# Designing a minibinder against ribosomal protein uL11m

The target is large ribosomal subunit protein uL11m from leotiomyceta.

Target sequence: MSKGRAAGGVDQIVKLIVGAGQASPSPPVGPALGSKGVKSMDFCKEFNARTAHITTGTPMPCRVVVRPDRSFTFDVRTPHTSWLLLNAADAPVKKGSRKGASNPGHETVGSISLKHVYEIAKIKQTELRLSGLSLEGLCRSIIFQAKSIGINVVP

Starting binder sequence: GKGKKYYKKLMKEALKLYKKYLKKLDKDLDEDEIDEILDEYEDLIEEQMEDMDKDKKKKGKKKARKFLESMKNTAEEMLEEIDEED

Folding the sequences together gives this model.
């Protein structure tokens, strides 16, 4: 049938979540990038430089694009909406991280105000890919996610 | 196992409802923007499911099912609310 595809194929995407200022070549970063032929230290230096202004340890989703010639670019995104919501709600910590409700709709893990929703929406709106959403639309999306994990939203 | 196929079905249903909701919020959203929001929502679901699977017992499976059903119900309620505003 078909034999190996030639070099010069398509870009590869590596998705990571890395703490701001805390990238290092240790797992999971090193193996994830090393398997694609990327020198993980080069990524770590640039990531840490770009996130130097962010509270250390804030979990930052990162999308690394690895080209066939093994060069790379990456995009650092805002923290996941769920993380922002759980922190704003002061949700209980279980096993080292804040957790949402096991039975949303019937139990809650915290409450946030519409002011919190607005602030989270402003953070998410700074992402170029989300900048086309209205602030109202972002707020409604965030309320949707809050309800999905058992966070009560009050005026 | 067999439980994973059921969970994937419920997850797909919840994501489908959320996608419908996002399109009603802003008809000008391009597909890449919608996909990014859905990826975050899918990651949220998977993180919650992983904690429930750690119990590996009947309790974990029951919690995971209730979680996904509650998320689907929430999505349906939110979709109905936006339809009433139109």
């Amino acid at each position: 049938m078909s034999k190996g595809r030639a070099a010069g194929g398509v870009d590869q995407i590596v998705k990571l979540i890395v703490g701001a200022g805390q990238a290092s070549p240790s797992p999971p970063v090193g193996p994830a990038l090393g398997s694609k032929g990327v020198k993980s230290m080069d990524f770590c230096k640039e990531f840490n430089a770009r996130t130097a202004h962010i509270t250390t340890g804030t979990p930052m989703p990162c999308r690394v694009v690895v080209r066939p010639d093994r060069s790379f670019t990456f995009d650092v995104r805002t923290p996941h909406t769920s993380w922002l919501l759980l922190n704003a709600a002061d949700a209980p910590v279980k096993k080292g991280s804040r957790k949402g409700a096991s039975n949303p709709g019937h139990e809650t893990v915290g409450s946030i105000s519409l002011k919190h929703v607005y602030e989270i929406a402003k953070i998410k709106q700074t992402e170029l890919r989300l900048s086309g959403l209205s602030l109202e639309g972002l707020c409604r999306s965030i309320i949707f996610q809050a309800k999905s994990i058992g966070i009560n939203v009050v005026p | 196992g067999k439980g994973k196929k059921y969970y994937k079905k419920l997850m797909k249903e919840a994501l489908k409802l959320y996608k419908k909701y996002l399109k009603k919020l802003d008809k000008d959203l391009d597909e890449d923007e919608i996909d990014e929001i859905l990826d975050e929502y899918e990651d949220l679901i998977e993180e919650q499911m992983e904690d429930m699977d750690k119990d590996k017992k009947k309790k974990g499976k029951k919690k995971a099912r209730k979680f996904l059903e509650s998320m689907k119900n929430t999505a349906e309620e939110m979709l109905e609310e936006i339809d009433e505003e139109d």

Every structure and every change in binding here comes from computation rather than measurement.

## 1. Y41→N

Q: What happens if Y41→N puts a small amide into the binder's second helix?

A: The mutant ranks lower than the parent sequence, which is kept. The tyrosine lies against target F144, Q145 and S148 and hydrogen-bonds to S148. Asparagine probably cannot cover that helical surface, although the mutant cannot be placed reliably enough to read its contacts.

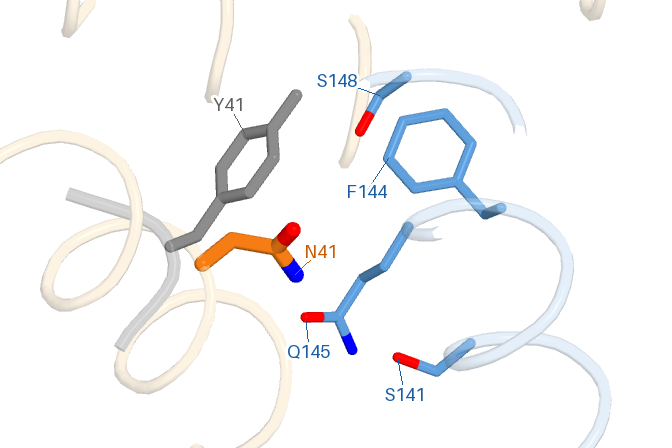
Y41→N, with the old side chain in gray, the new one in orange, and target S141, F144, Q145 and S148 in blue. In every panel, a dashed line is a polar contact in that particular model; the text follows the consensus of the predictions, so the two can differ.

## 2. S70→I

Q: How does S70→I, trading a hydroxyl for a branched hydrocarbon in the binder's third helix, fare?

A: It is predicted to bind more weakly and is dropped. Serine rests on target P104 and hydrogen-bonds to its backbone. The mutant's pose is uncertain, but an isoleucine side chain cannot make that bond and may crowd the loop.

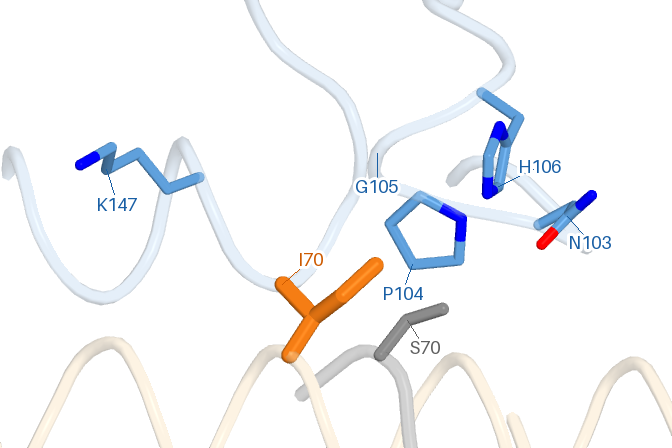
S70→I beside target N103, P104 and G105.

## 3. F67→K

Q: One turn earlier in that helix, what does F67→K do?

A: This substitution comes out behind in the prediction, so phenylalanine stays. Its ring meets target P104, a commonly favorable pairing of aromatic and proline rings. Lysine offers a flexible, charged chain instead, which plausibly suits the proline less, though no dependable structure emerges to confirm it.

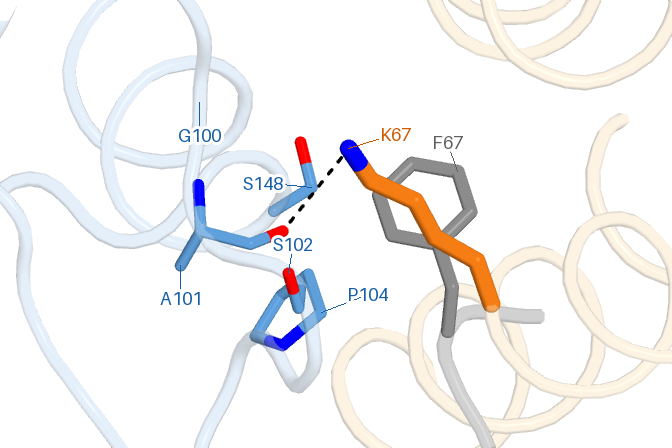
F67→K near target A101, S102, P104 and S148.

## 4. D51→E

Q: What follows when D51→E lengthens an acid in the binder's second helix?

A: The ranking is about the same, and the parent sequence stands. Aspartate lies against target K99 and forms a salt bridge with it, whereas glutamate only grazes it. That pairing seems to contribute little, as is common for charges exposed to water.

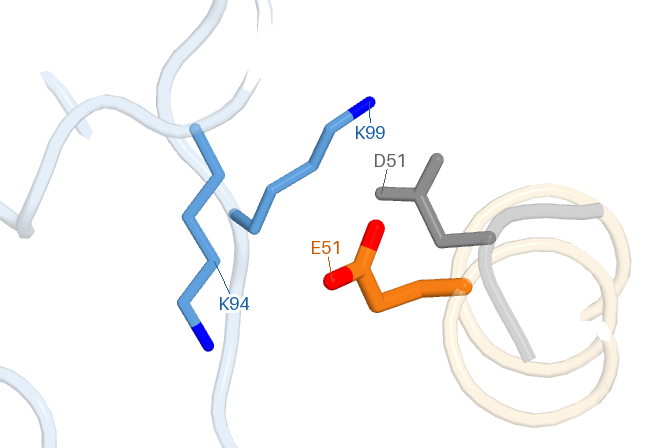
D51→E with target K94 and K99.

## 5. F67→A

Q: Suppose the binder's ring is exchanged for a methyl group, with F67→A?

A: The mutant ranks lower and is set aside. Its position on the target is unclear, but alanine has little surface to replace the ring against target P104. Since both lysine and alanine fall behind, the missing ring is a likelier shared cause than lysine's charge.

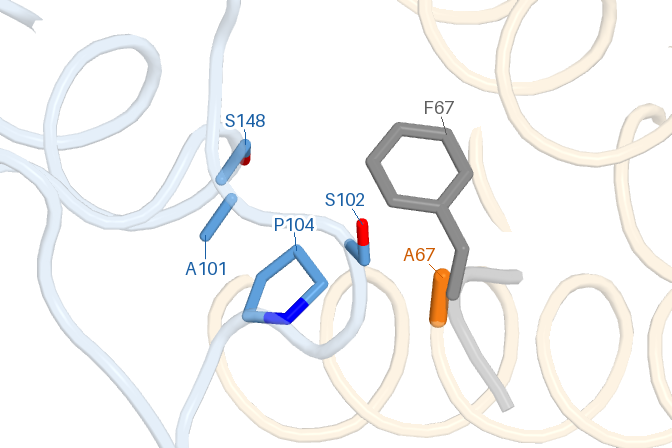
F67→A near target A101, S102, P104 and S148.

## 6. L44→M

Q: How does L44→M, exchanging one hydrophobic residue for another in the binder's second helix, compare?

A: It is predicted to bind more tightly and becomes the parent sequence. Leucine and methionine both sit against target S82 and I149, while elsewhere binder D26 loses contact with target L133. These contacts do not explain the gain; perhaps the unbranched, more flexible methionine fits the same space more comfortably.

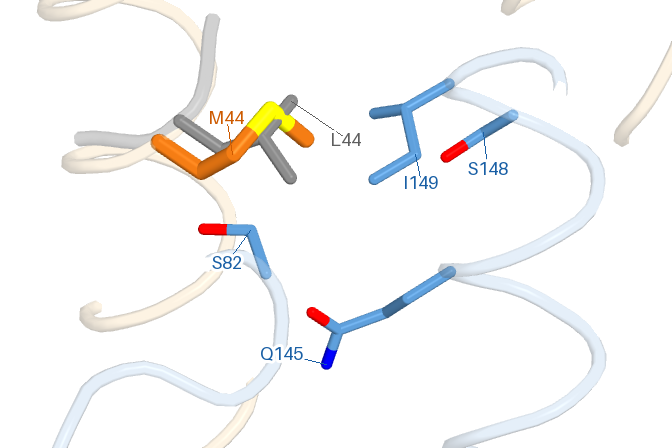
L44→M among target S82, Q145, S148 and I149.

## 7. L25→P

Q: What is the effect of L25→P in the binder's first helix?

A: The prediction puts it behind, and leucine remains. Leucine leans on target R140, which proline hardly reaches. Binder D26 gains a hydrogen bond to target S134, but binder Y18 loses its bond to the backbone of target S141. Proline lacks a backbone NH, so it may disturb the helix as well as shorten the side chain.

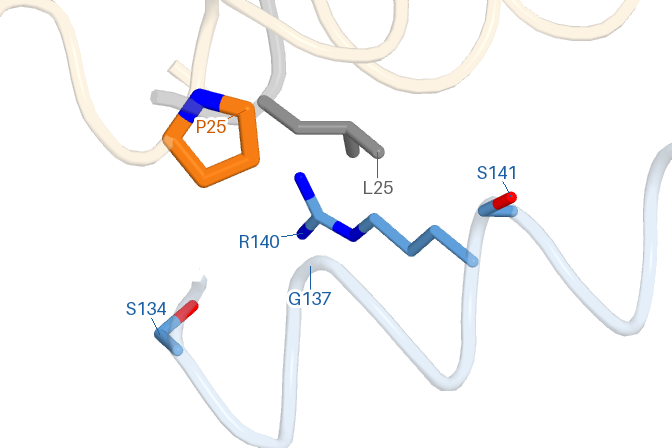
L25→P near target S134, G137, R140 and S141.

## 8. Y18→F

Q: In the same helix, Y18→F removes a hydroxyl. Which way does the ranking go?

A: The mutant ranks higher, and F18 joins M44 in the parent sequence. Tyrosine contacts target F144 and Q145 and hydrogen-bonds to Q145 and the S141 backbone. Phenylalanine nestles against those same residues without the bonds. The ring appears to be what matters, and the hydroxyl's bonds may not repay the cost of taking it out of water.

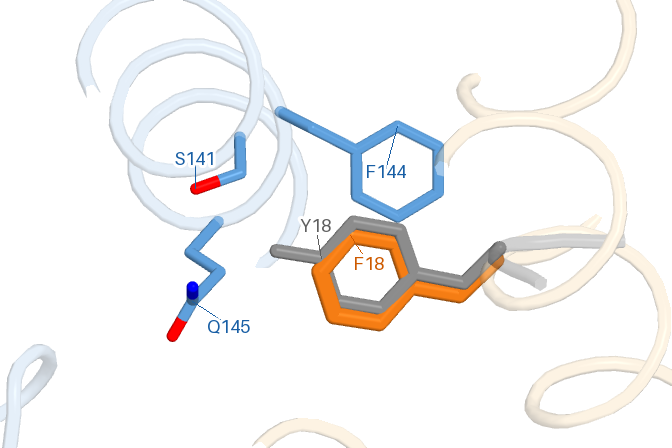
Y18→F beside target S141, F144 and Q145.

## 9. Y41→L

Q: What if Y41→L gives the binder an aliphatic side chain in place of the aromatic one?

A: Weaker binding is predicted, so tyrosine is retained. Leucine still meets target F144 but gives up Q145 and S148, including the hydrogen bond. The binder shifts, and its M71 and T74 reach target F144 while its Y21 loses that contact. This suggests that the tyrosine helps set how the whole binder sits.

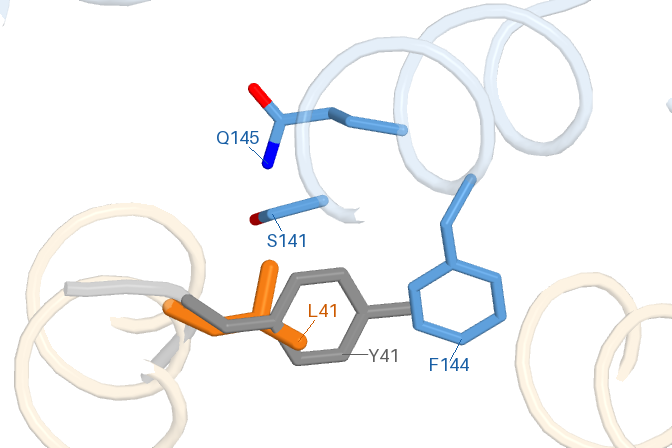
Y41→L with target S141, F144 and Q145, the old binder superimposed on the new pose.

## 10. M52→Q

Q: How does M52→Q, a polar substitution of similar length in the binder's second helix, turn out?

A: It ranks lower and is not kept. Methionine rests against target S102, and glutamine hydrogen-bonds to it instead. Among other adjustments, binder F18 loses contact with target S141. A new hydrogen bond need not be a gain, and this one may merely replace bonds that both partners make with water.

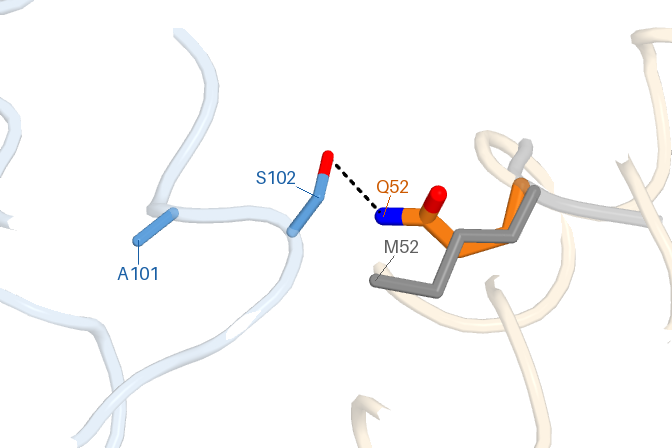
M52→Q next to target A101 and S102.

## 11. T74→I

Q: What comes of T74→I in the binder's third helix?

A: This mutant comes out ahead in the prediction, and the parent sequence now carries F18, M44 and I74. Threonine touches only target K147; isoleucine keeps that contact and extends to target P104 and G105. Binder K66 and I82 also pick up target N103 and R140, respectively, although some contacts elsewhere disappear. The likely benefit is a nonpolar side chain spanning the target's loop and helix.

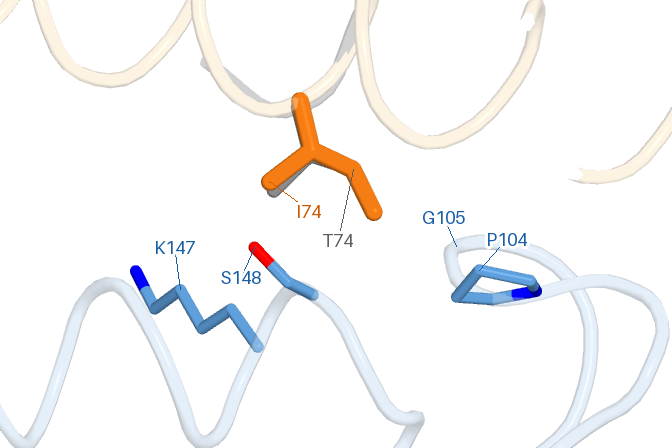
T74→I among target P104, G105, K147 and S148.

## 12. Q48→V

Q: Where does Q48→V, in the binder's second helix, land?

A: It ranks below the parent sequence and is discarded. Glutamine lies along target G100 and hydrogen-bonds to the backbone of G100 and A101, while valine makes no lasting contact. Exposed loop backbone offers polar partners, which a long amide can presumably serve and a short hydrocarbon cannot.

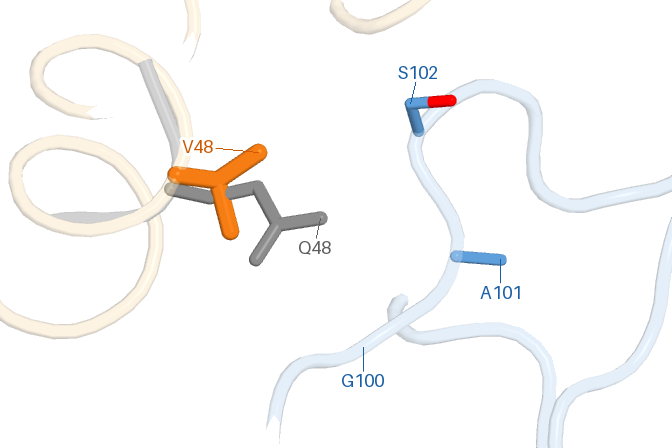
Q48→V near target G100, A101 and S102.

## 13. Y41→L with I74

Q: With I74 now in the binder, how does Y41→L fare?

A: It is predicted to bind far more weakly, and tyrosine stays. Leucine reaches target F144 and Q145 this time, but again loses S148 and its hydrogen bond. The pose moves, binder F18 and Y21 lose target Q145 and F144, respectively, and binder E40 approaches the like charge of target E127. That repulsion may add to the penalty.

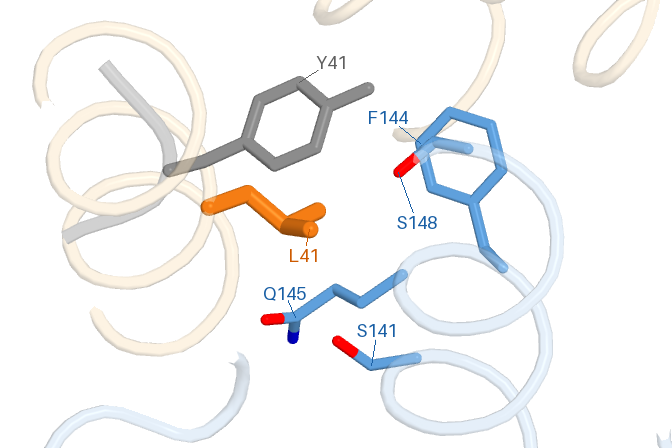
Y41→L with target S141, F144, Q145 and S148.

## 14. M11→K

Q: What does M11→K do by adding a positive charge to the binder's first helix?

A: Predicted binding is essentially unchanged, and the substitution is not carried forward. Neither methionine nor lysine consistently touches the target, which probably explains the indifference.

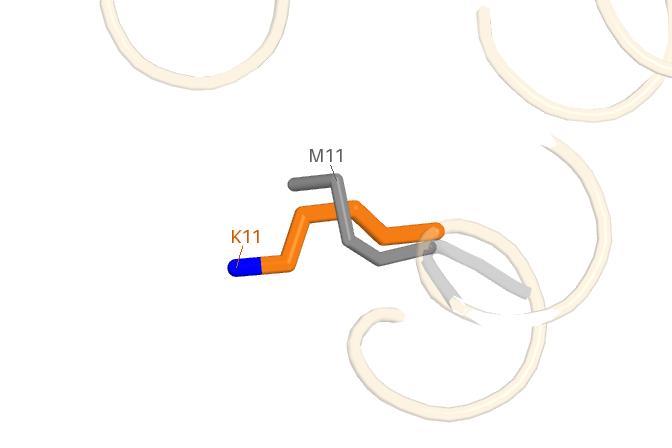
M11→K, with no target residue near enough to draw.

## 15. D39→T

Q: And if D39→T removes a negative charge from the binder's second helix?

A: The mutant comes out roughly level in the prediction, leaving the parent sequence in place. Aspartate's salt bridge to target K15 disappears, and threonine finds no regular partner. Binder E33 and E36 gain contacts with target G132 and L130, respectively, so either these compensate or the bridge is worth little.

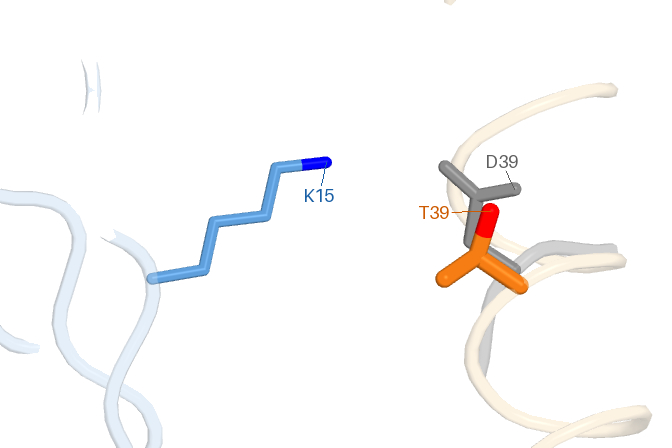
D39→T and target K15.

## 16. Y41→T

Q: Threonine, like tyrosine, carries a hydroxyl. What does Y41→T give the binder?

A: It ranks far lower and is rejected. Threonine only brushes target F144 and Q145 and makes no bond to S148. Binder M71 and I74 gain contact with target F144, but binder F18, Y21 and L25 each lose a partner. A hydroxyl seems of little use here without the ring's reach and surface.

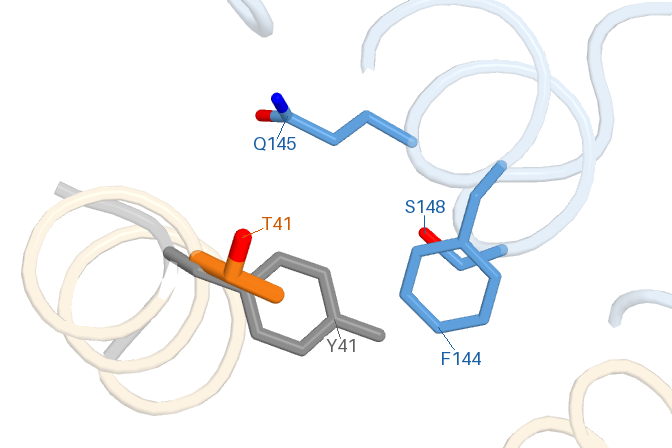
Y41→T beside target F144, Q145 and S148.

## 17. E40→H

Q: What about E40→H at the neighboring binder position?

A: Much weaker binding is predicted, so glutamate is kept. It fits against target H80 and T81, hydrogen-bonds to the side chain and backbone of T81, and forms a salt bridge with target K124. The mutant yields no trustworthy pose, but a mostly neutral imidazole is unlikely to reproduce that carboxylate network.

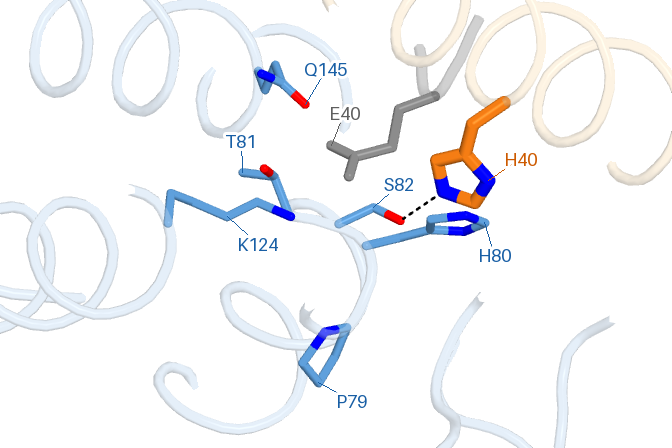
E40→H among target H80, T81, S82 and K124.

## 18. I74→V

Q: How does the binder respond when I74→V trims away one carbon?

A: The two rank about equally, and isoleucine is retained. Valine keeps target P104 and K147 but not G105, while binder S70 and M71 gain contacts with target N103 and S148, respectively. Valine is about the size of the original threonine, so nonpolar character seems more important here than length.

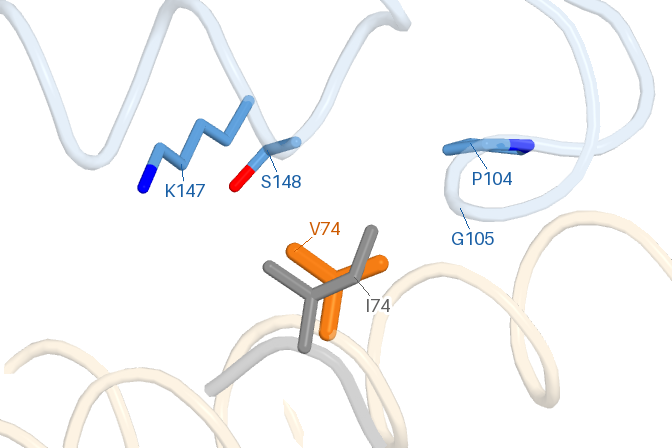
I74→V with target P104, G105, K147 and S148.

## What this target wants from a binder

The best design combines Y18→F, L44→M and T74→I. It ranks far higher than the starting sequence, and its interface is predicted with confidence.

Final binder sequence: GKGKKYYKKLMKEALKLFKKYLKKLDKDLDEDEIDEILDEYEDMIEEQMEDMDKDKKKKGKKKARKFLESMKNIAEEMLEEIDEED

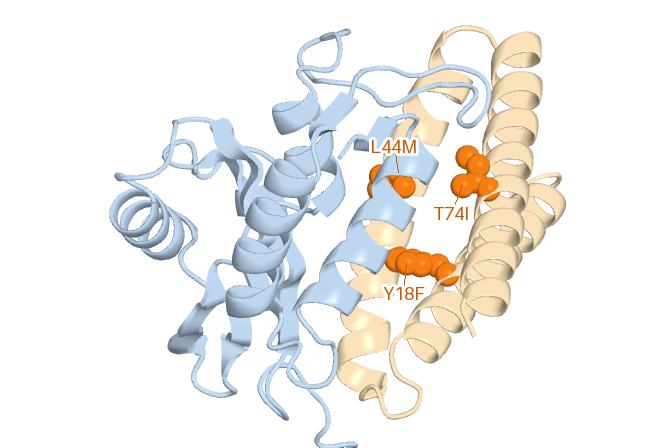
The final complex, with the target in pale blue, the binder in pale orange, and side chains that differ from the start as orange spheres.

The predictions favor keeping two anchors in the binder's second helix. Position 40 suits a carboxylate that engages target T81 and K124. Position 41 suits tyrosine, which covers target F144 and Q145 and bonds to S148; asparagine, leucine and threonine all fall behind.

Around these anchors, the predictions favor nonpolar side chains on the binder: phenylalanine at 18 against target F144 and Q145, methionine at 44 against target S82 and I149, and isoleucine or valine at 74 between target P104 and K147. The target loop from G100 to P104 calls for a mixture, with binder Q48 and S70 supplying hydrogen bonds and binder M52 and F67 supplying nonpolar surface.

The predictions argue against shrinking or replacing the anchors, removing the ring at binder position 67, placing proline at 25 or glutamine at 52, and putting branched hydrocarbons at 48 or 70. They are more forgiving at binder position 11 and at the salt bridges of binder D39 and D51, each of which can be lost singly with little predicted cost.